The binder covers a surface made of two helical stretches and the acidic tail that follows the second. The first helix offers small and nonpolar side chains with charged ones at its edge. The second ends in a short polar and nonpolar patch, then runs into a loop rich in glutamate. The target is a nonstructural protein from Microvirus, possibly one domain of it, and the binder is a nanobody.

Target sequence: MIFDVYSIRDVKSGYSLPITEMNDAVAMRNFANAVNKEGSIYNTHAKDFSLYRIGNFDSENGILEDDIPQLVCEAYSLLEEKE

Starting nanobody sequence: QVQLQESGGGLVQAGGSLRLSCAASGSISSFRFAGWYRQAPGKEREFVAGILKRGAIIYADSVKGRFTISRDNAKNTVYLQMNSLKPEDTAVYYCAVNTKGSFFDAVDNPGLVDYWGQGTQVTVSS

In silico complex, binder last:
């Protein structure tokens, strides 16, 4: 099975440790949960953070392939109004 | 109440392009989500593309790279530019809007969509 590999970029400190998700929609959902958690750095400093897709992982053969980082979304674009 | 009216569907040869429009009766800048779903005969309605209130855009894997969603807040209109069309893109395309709830819940569950348009037929011939 092929998973996509993601990293959160902080304009001030660089890219986070990578994680795998099935696709962009799942990665964005998980990132949006962090962005909308009150008090988290992704919430309070949303303009500093972006989600990037940086490669893929073949879980059957154990092969990791990189890509030039592709912007998936900005953290601020995922902010929700309360209620 | 939100009313949605799609236009731009039709018959096109494989490899061709169509642009769908969805005019909304309310301010689309205030919606949590606006987007497109499609339903082929005998299949369940499936997510195609969506744009969130603050501009995040999500595509289904099957259309990524070929379709582009956009909106014009001044005209209260959402667009779907469909390029490199394939016969498997043949379906009725529905405009969808959520005024509440999370978009990510609606991607896999069309029952969580608040408002639907009437649908426009897209037929792609080989």
């Amino acid at each position: 099975m092929i998973f996509d590999v993601y990293s959160i970029r902080d304009v001030k400190s660089g890219y986070s440790l990578p994680i795998t998700e099935m696709n962009d929609a799942v990665a964005m959902r998980n990132f949006a949960n962090a962005v909308n958690k009150e008090g988290s750095i992704y919430n309070t400093h949303a303009k500093d953070f972006s989600l990037y897709r940086i490669g893929n992982f073949d879980s059957e053969n154990g092969i990791l392939e990189d890509d030039i980082p592709q912007l998936v979304c900005e953290a601020y674009s995922l902010l929700e109004e309360k209620e | 109440q939100v009313q949605l009216q799609e236009s731009g569907g039709g018959l096109v040869q494989a490899g061709g392009s169509l642009r769908l429009s969805c005019a909304a009766s309310g301010s689309i800048s205030s919606f949590r989500f606006a987007g497109w779903y499609r339903q082929a005969p005998g299949k369940e309605r499936e997510f195609v593309a969506g744009i969130l209130k603050r501009g995040a855009i999500i595509y289904a894997d099957s259309v990524k790279g070929r379709f582009t969603i956009s909106r014009d807040n001044a005209k209260n209109t959402v667009y779907l530019q469909m390029n490199s069309l394939k016969p498997e893109d043949t379906a009725v395309y529905y405009c969808a809007v959520n005024t509440k709830g999370s978009f990510f819940d609606a991607v896999d569950n069309p029952g969580l969509v608040d408002y639907w348009g009437q649908g426009t037929q897209v037929t792609v011939s080989s």

Numbering runs sequentially along each chain, so it does not follow the usual antibody schemes. All structures and outcomes here are computed, not measured: each variant is judged on its modelled complex and how well that interface scores.

In the starting model, CDR2 lies across the second helix. Binder Arg54 reaches target Ser77 and Leu79, Ala56 rests on Ser77, and Lys53 forms a salt bridge with Glu81. Binder Ile58 and Phe104, the latter from CDR3, cover the first helix around target Met28. Binder Arg32, in CDR1, hydrogen-bonds to the backbone of target Glu81 and lies against Glu83. Framework Lys64 pairs with target Asp24, although target Arg53 is close enough to repel it.

## Ile58Val

The first variant makes one swap in CDR2, Ile58Val, and predicted affinity rises. Binder Val58 keeps the contacts Ile58 had, with target Ala25 and Met28. The differences are elsewhere: binder Arg32 gains a salt bridge with target Glu80, Ala56 now also meets Leu78, and Asp61 touches Asn23. Perhaps the slightly smaller side chain lets the neighboring residues settle closer. Val58 joins the parent sequence.

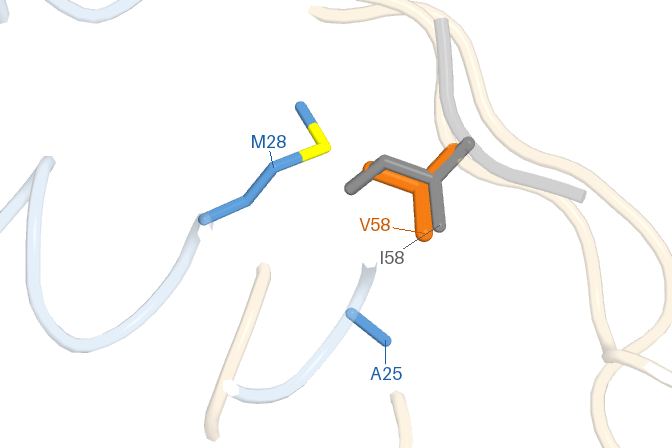
Ile58Val beside target Ala25 and Met28, with the old side chain in gray, the new one in orange and the target's residues in blue. Throughout, dashed lines are the polar contacts of just the one model drawn; the text follows the consensus of the predictions, so the two can differ.

## Leu52Thr/Arg54Ile/Ala56Met/Lys100Tyr

This variant swaps three CDR2 residues and one in CDR3: Leu52Thr/Arg54Ile/Ala56Met/Lys100Tyr. Predicted affinity falls sharply, and the model no longer places the binder reliably, so the new side chains have no contacts to read. In the parent sequence, binder Arg54 hydrogen-bonds to target Tyr76 and also covers Ser77 and Leu79, while Ala56 sits against Ser77 and Leu78. Leu52 and Lys100 make only light contact, with the second helix and Glu83 respectively. One possible reason is that the much larger Met56 crowds a spot that holds alanine, but the four swaps cannot be separated. The parent sequence stays as it was.

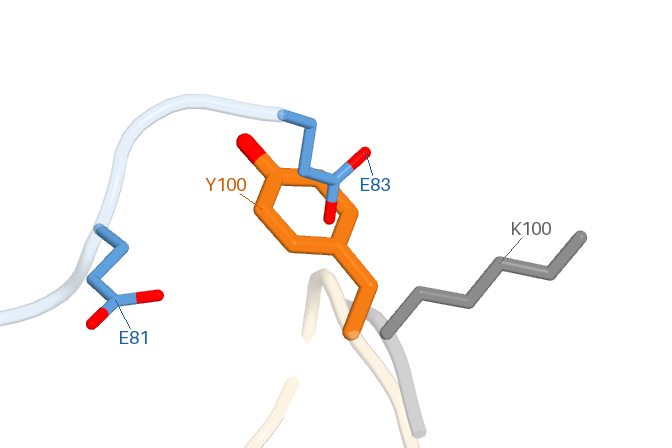
Lys100Tyr laid onto the parent pose, near target Glu81 and Glu83.

## Asn98Leu/Phe104Trp

Two CDR3 swaps come together here, Asn98Leu/Phe104Trp, and the variant is superior by the score. Position 98 has no lasting contact with the target before or after. Binder Trp104 covers target Met28, Arg29 and Ala32, as Phe104 did, but gives up Leu78, and the salt bridge between binder Arg32 and target Glu80 disappears. The larger aromatic ring may suit the first helix better, though the contact list alone does not show a gain and Leu98 could contribute. Both swaps enter the parent sequence.

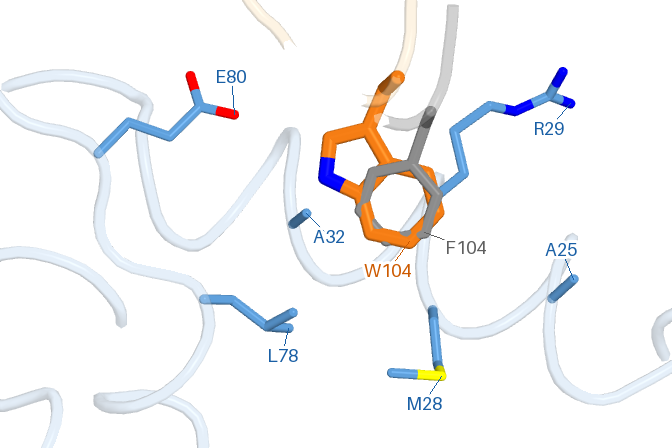
Phe104Trp among target Ala25, Met28, Arg29, Ala32, Leu78 and Glu80.

## Arg54His/Tyr59Trp/Trp104Tyr/Asp108Tyr

This variant carries Arg54His/Tyr59Trp in CDR2 and Trp104Tyr/Asp108Tyr in CDR3. Predicted affinity decreases by a large margin, and again the binder has no dependable placement. Before the swaps, binder Arg54 contacts target Ser77 and Leu79, Trp104 covers the first helix, Tyr59 grazes Ala25, and Asp108 lies near Arg29. Replacing Asp108 removes a negative charge close to a positive one, which may hurt, but any of the four could be responsible. None is kept.

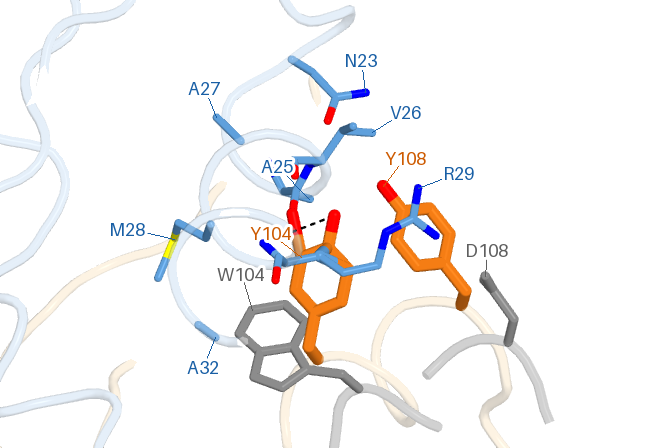
Trp104Tyr and Asp108Tyr near target Asn23, Ala25, Val26, Ala27, Met28, Arg29 and Ala32.

## Arg32Lys/Arg54Lys

Two arginines become lysines, Arg32Lys in CDR1 and Arg54Lys in CDR2, and predicted affinity holds about level. In the parent sequence, binder Arg32 hydrogen-bonds to the backbone of target Glu81 and both touches and salt-bridges Glu83; Lys32 retains only a light contact with Glu83. Lys54 still lies on Ser77 and Leu79, and binder Ala56 gains a backbone-to-backbone hydrogen bond with Ser77. Since both swaps preserve positive charge, general attraction to the acidic tail may offset the lost contacts. With no gain, the parent sequence is unchanged.

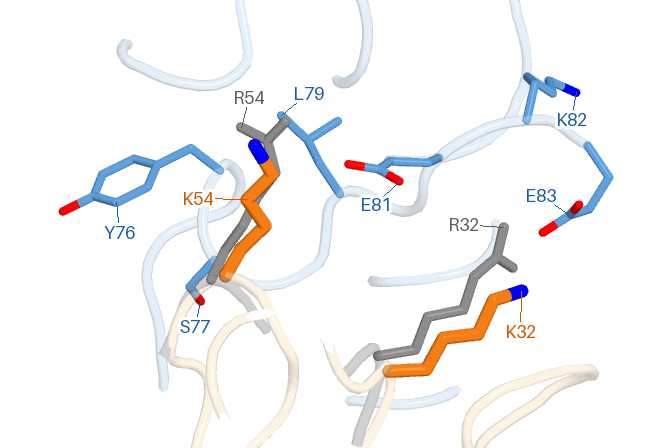
Arg54Lys and Arg32Lys near target Tyr76, Ser77, Leu79, Glu81, Lys82 and Glu83.

## Ala34Thr/Arg54Lys/Val107Leu/Gly111Ser

Arg54Lys returns, now with Ala34Thr in CDR1 and Val107Leu/Gly111Ser in CDR3. Predicted affinity increases. Binder Lys54 keeps target Ser77 but loses Leu79, while Leu107 gains a slight contact with Ala25. Positions 34 and 111 do not hold the target in either version. The bulkier Leu107 may add a little nonpolar contact, but the gain belongs to the set, and the contacts explain it only weakly. All four swaps join the parent sequence.

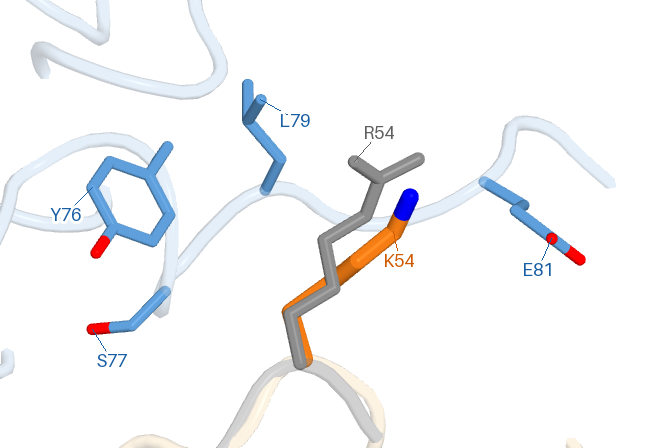
Arg54Lys near target Tyr76, Ser77, Leu79 and Glu81.

## Arg32Lys

Here Arg32Lys is tested alone, and by the score the variant is neither superior nor inferior to any meaningful degree. Binder Lys32 keeps its contact and salt bridge with target Glu83 but loses Arg32's hydrogen bond to the backbone of Glu81. Binder Trp104 also picks up Leu78. The likely common factor is positive charge, which both side chains bring to the glutamates. Arg32 remains in the parent sequence.

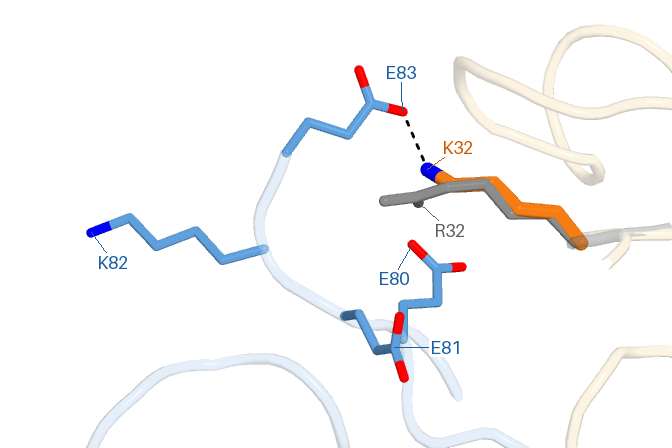
Arg32Lys facing target Glu80, Glu81, Lys82 and Glu83.

## Trp104Tyr

This single CDR3 swap, Trp104Tyr, makes predicted affinity fall steeply. Binder Trp104 spans target Met28, Arg29 and Ala32 in the parent sequence; with Tyr104 the model loses a trustworthy pose altogether. Tyrosine is aromatic too, so the smaller ring may simply cover too little of the helix. The swap is not carried forward.

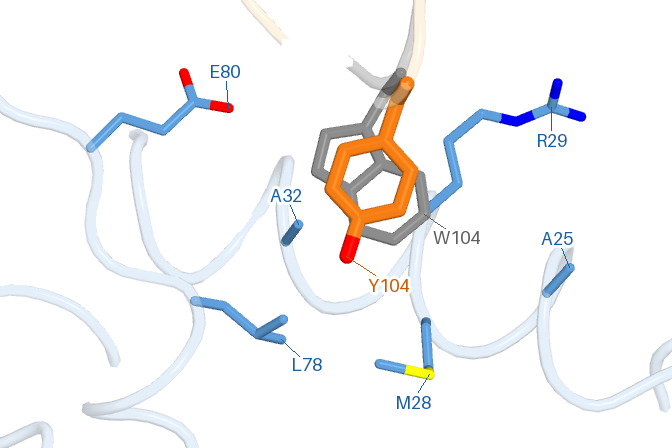
Trp104Tyr among target Ala25, Met28, Arg29, Ala32, Leu78 and Glu80.

## Arg32Ser/Gly101Tyr

Arg32Ser in CDR1 is paired with Gly101Tyr in CDR3, and the variant is inferior by the score. Binder Ser32 holds nothing on the target, so the links to Glu81 and Glu83 are gone. Tyr101 also loses the hydrogen bond that the backbone of Gly101 makes to Glu83. Removing a positive charge beside the acidic tail probably costs something, but the two swaps cannot be told apart. The parent sequence stands.

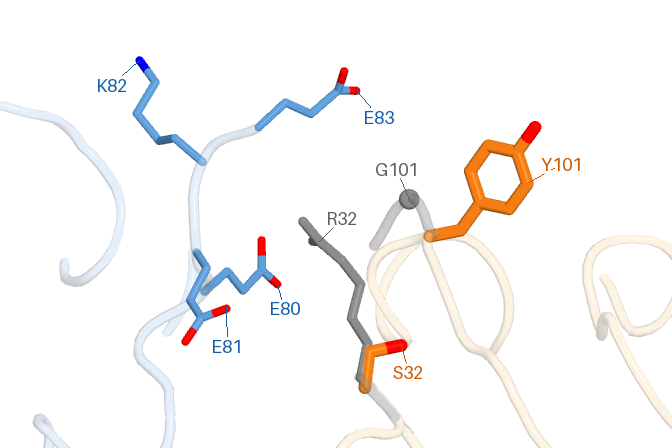
Arg32Ser and Gly101Tyr near target Glu80, Glu81, Lys82 and Glu83.

## Lys54Asn/Ile57Val/Gly101Ser/Phe103Arg

This variant combines Lys54Asn/Ile57Val in CDR2 with Gly101Ser/Phe103Arg in CDR3. Predicted affinity drops by a wide margin, and no reliable placement remains. Beforehand, binder Lys54 lies on target Ser77, Gly101 bonds through its backbone to Glu83, Ile57 skims Met28, and Phe103 skims Glu80. The shorter, uncharged Asn54 may reach the second helix less well, but the contacts cannot assign the loss to one swap. None is adopted.

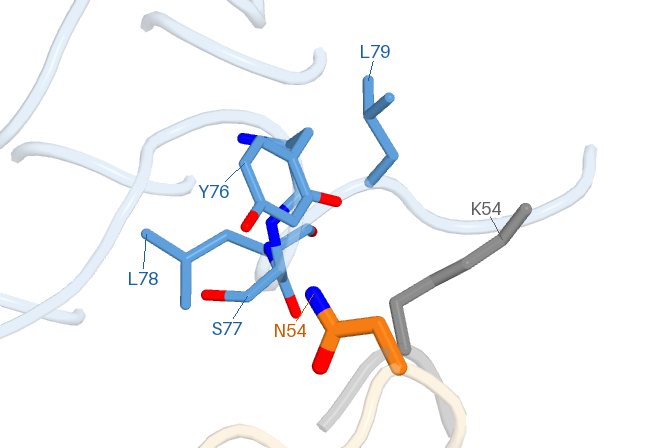
Lys54Asn laid onto the parent pose, near target Tyr76, Ser77, Leu78 and Leu79.

## Leu52Glu

A single CDR2 swap, Leu52Glu, sends predicted affinity far down. Binder Leu52 only lightly touches target Ser77 and Leu78, yet with Glu52 the modelled complex is no longer dependable. A negative charge probably fits poorly beside nonpolar Leu78. Here the loss belongs to this swap alone, and Leu52 stays.

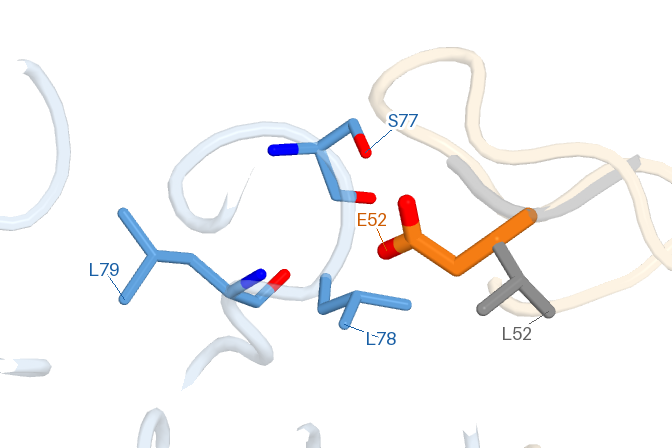
Leu52Glu laid onto the parent pose, near target Ser77, Leu78 and Leu79.

## Arg32Lys/Ala56Ser

Arg32Lys now comes with Ala56Ser in CDR2, and the variant is greatly inferior by the score. Binder Lys32 keeps its salt bridge with target Glu83. Ser56 gains hydrogen bonds to Ser77, including one to its backbone, but loses Ala56's close contact with Ser77 and Leu78. Because Arg32Lys alone is nearly neutral, suspicion falls on Ala56Ser: a polar group may be a poor exchange for nonpolar contact here. A combined effect remains possible. The parent sequence is retained.

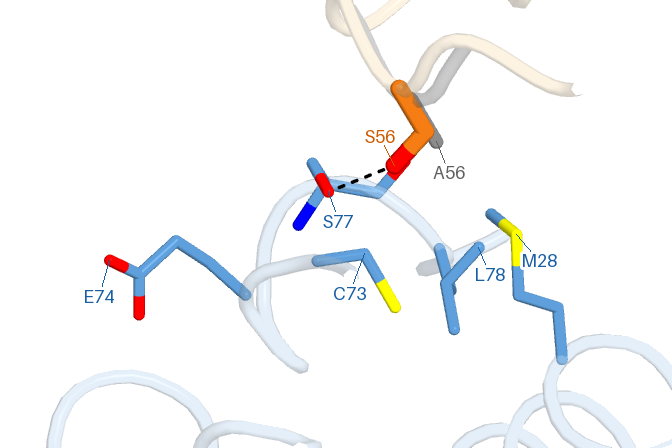
Ala56Ser near target Met28, Cys73, Glu74, Ser77 and Leu78.

## Arg32Lys/Leu52Ser/Thr99Asp/Trp104Phe

Four swaps span all three CDRs: Arg32Lys/Leu52Ser/Thr99Asp/Trp104Phe. Predicted affinity decreases greatly. Yet binder Lys32 keeps target Glu83, Ser52 hydrogen-bonds to the backbone of Ser77, and Phe104 covers Met28, Arg29, Ala32 and Leu78. Asp99 has no lasting contact, and the bond from the backbone of Gly101 to Glu83 is lost. An added negative charge near a glutamate-rich tail may be unwelcome, but the set does not reveal which swap matters. It is set aside.

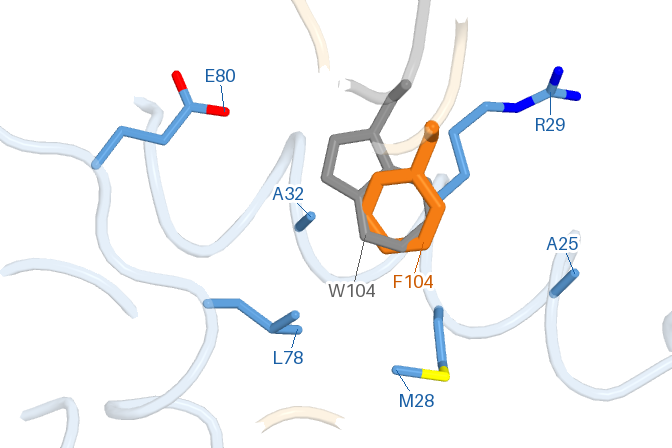
Trp104Phe among target Ala25, Met28, Arg29, Ala32, Leu78 and Glu80.

## Arg32Ile/Lys54Arg/Lys100Glu/Gly101Gln

This variant joins Arg32Ile, Lys54Arg, Lys100Glu and Gly101Gln, and predicted affinity falls. Binder Arg54 gains contact with target Leu79, a hydrogen bond to that residue's backbone and a salt bridge with Glu81. Against this, Ile32, Glu100 and Gln101 all lack a lasting hold, and the links from positions 32 and 101 to the acidic tail vanish. The shift toward negative charge at positions 32 and 100 plausibly outweighs Arg54's new contacts. The parent sequence does not change.

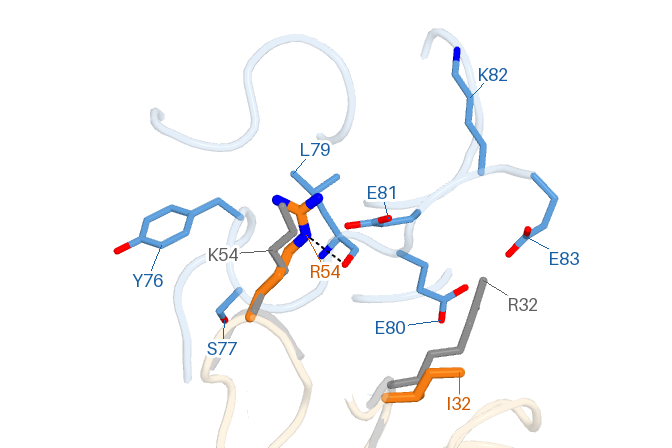
Lys54Arg and Arg32Ile near target Tyr76, Ser77, Leu79, Glu80, Glu81, Lys82 and Glu83.

## Trp104Phe

Trp104Phe is now tested alone, and predicted affinity falls by a large margin. Binder Phe104 still covers target Met28, Arg29 and Ala32, and even adds Leu78, so the listed contacts do not explain the loss. Phenylalanine's smaller aromatic surface is a plausible reason, and it would also fit the result with tyrosine. Trp104 stays.

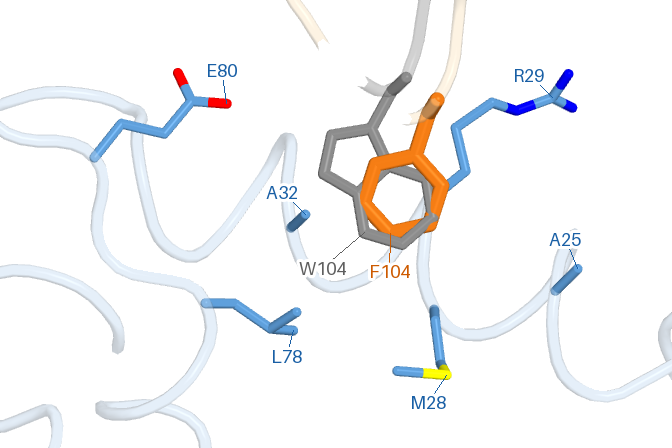
Trp104Phe among target Ala25, Met28, Arg29, Ala32, Leu78 and Glu80.

## Leu52Phe/Gly55Phe/Ile57Val/Ser102Ala

Three CDR2 swaps, Leu52Phe/Gly55Phe/Ile57Val, are joined by Ser102Ala in CDR3. The variant is far inferior by the score, and its pose cannot be relied on. In the parent sequence, binder Leu52 and Gly55 lie lightly by target Ser77, Ile57 brushes Met28, and Ser102 hydrogen-bonds to Glu80. Two bulky rings may crowd the second helix, though the lost serine could matter as well. No swap is kept.

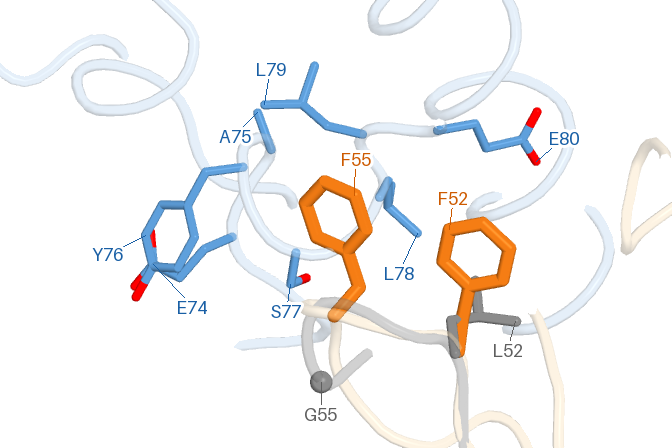
Leu52Phe and Gly55Phe laid onto the parent pose, near target Glu74, Ala75, Tyr76, Ser77, Leu78, Leu79 and Glu80.

## The final design

The overall best is the parent sequence as it stood after Ala34Thr/Arg54Lys/Val107Leu/Gly111Ser, which also carries Ile58Val and Asn98Leu/Phe104Trp. Its predicted affinity is far above that of the starting nanobody, and its modelled interface is confident.

Final nanobody sequence: QVQLQESGGGLVQAGGSLRLSCAASGSISSFRFTGWYRQAPGKEREFVAGILKKGAIVYADSVKGRFTISRDNAKNTVYLQMNSLKPEDTAVYYCAVLTKGSFWDALDNPSLVDYWGQGTQVTVSS

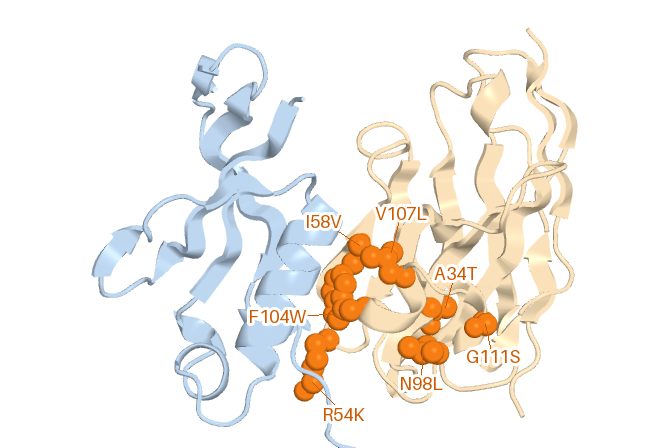
The whole final complex, with the target in pale blue, the binder in pale orange, and the side chains that differ from the start as orange spheres.

## What this target wants from a binder

The predictions favor a large aromatic side chain against the first helix, around target Met28, Arg29 and Ala32. Tryptophan at binder position 104 is the clearest choice, since tyrosine and phenylalanine each lose heavily when swapped in alone. Beside it, valine at position 58 is preferred to isoleucine for meeting target Ala25 and Met28.

Against target Ser77 and Leu78, the predictions favor small, nonpolar Ala56. Serine there is suspect, and methionine appears only in a failed group. Leu52 is worth keeping despite its light contact: glutamate fails alone, while threonine, serine and phenylalanine fail only in company.

Facing the acidic tail, position 32 wants positive charge, with arginine and lysine nearly interchangeable; serine and isoleucine occur only in weaker combinations. Position 54 accepts lysine or arginine, though extra contacts from arginine do not ensure a better result. Gly101 is best left alone, because every set that changes it does worse, though none isolates it. Lys53 and Lys64 form salt bridges with target Glu81 and Asp24 and are untested, so keeping them is the cautious course.

Above all, the predictions advise against adding negative charge near the glutamates, shrinking the aromatic at position 104, or judging a swap by its new hydrogen bonds alone.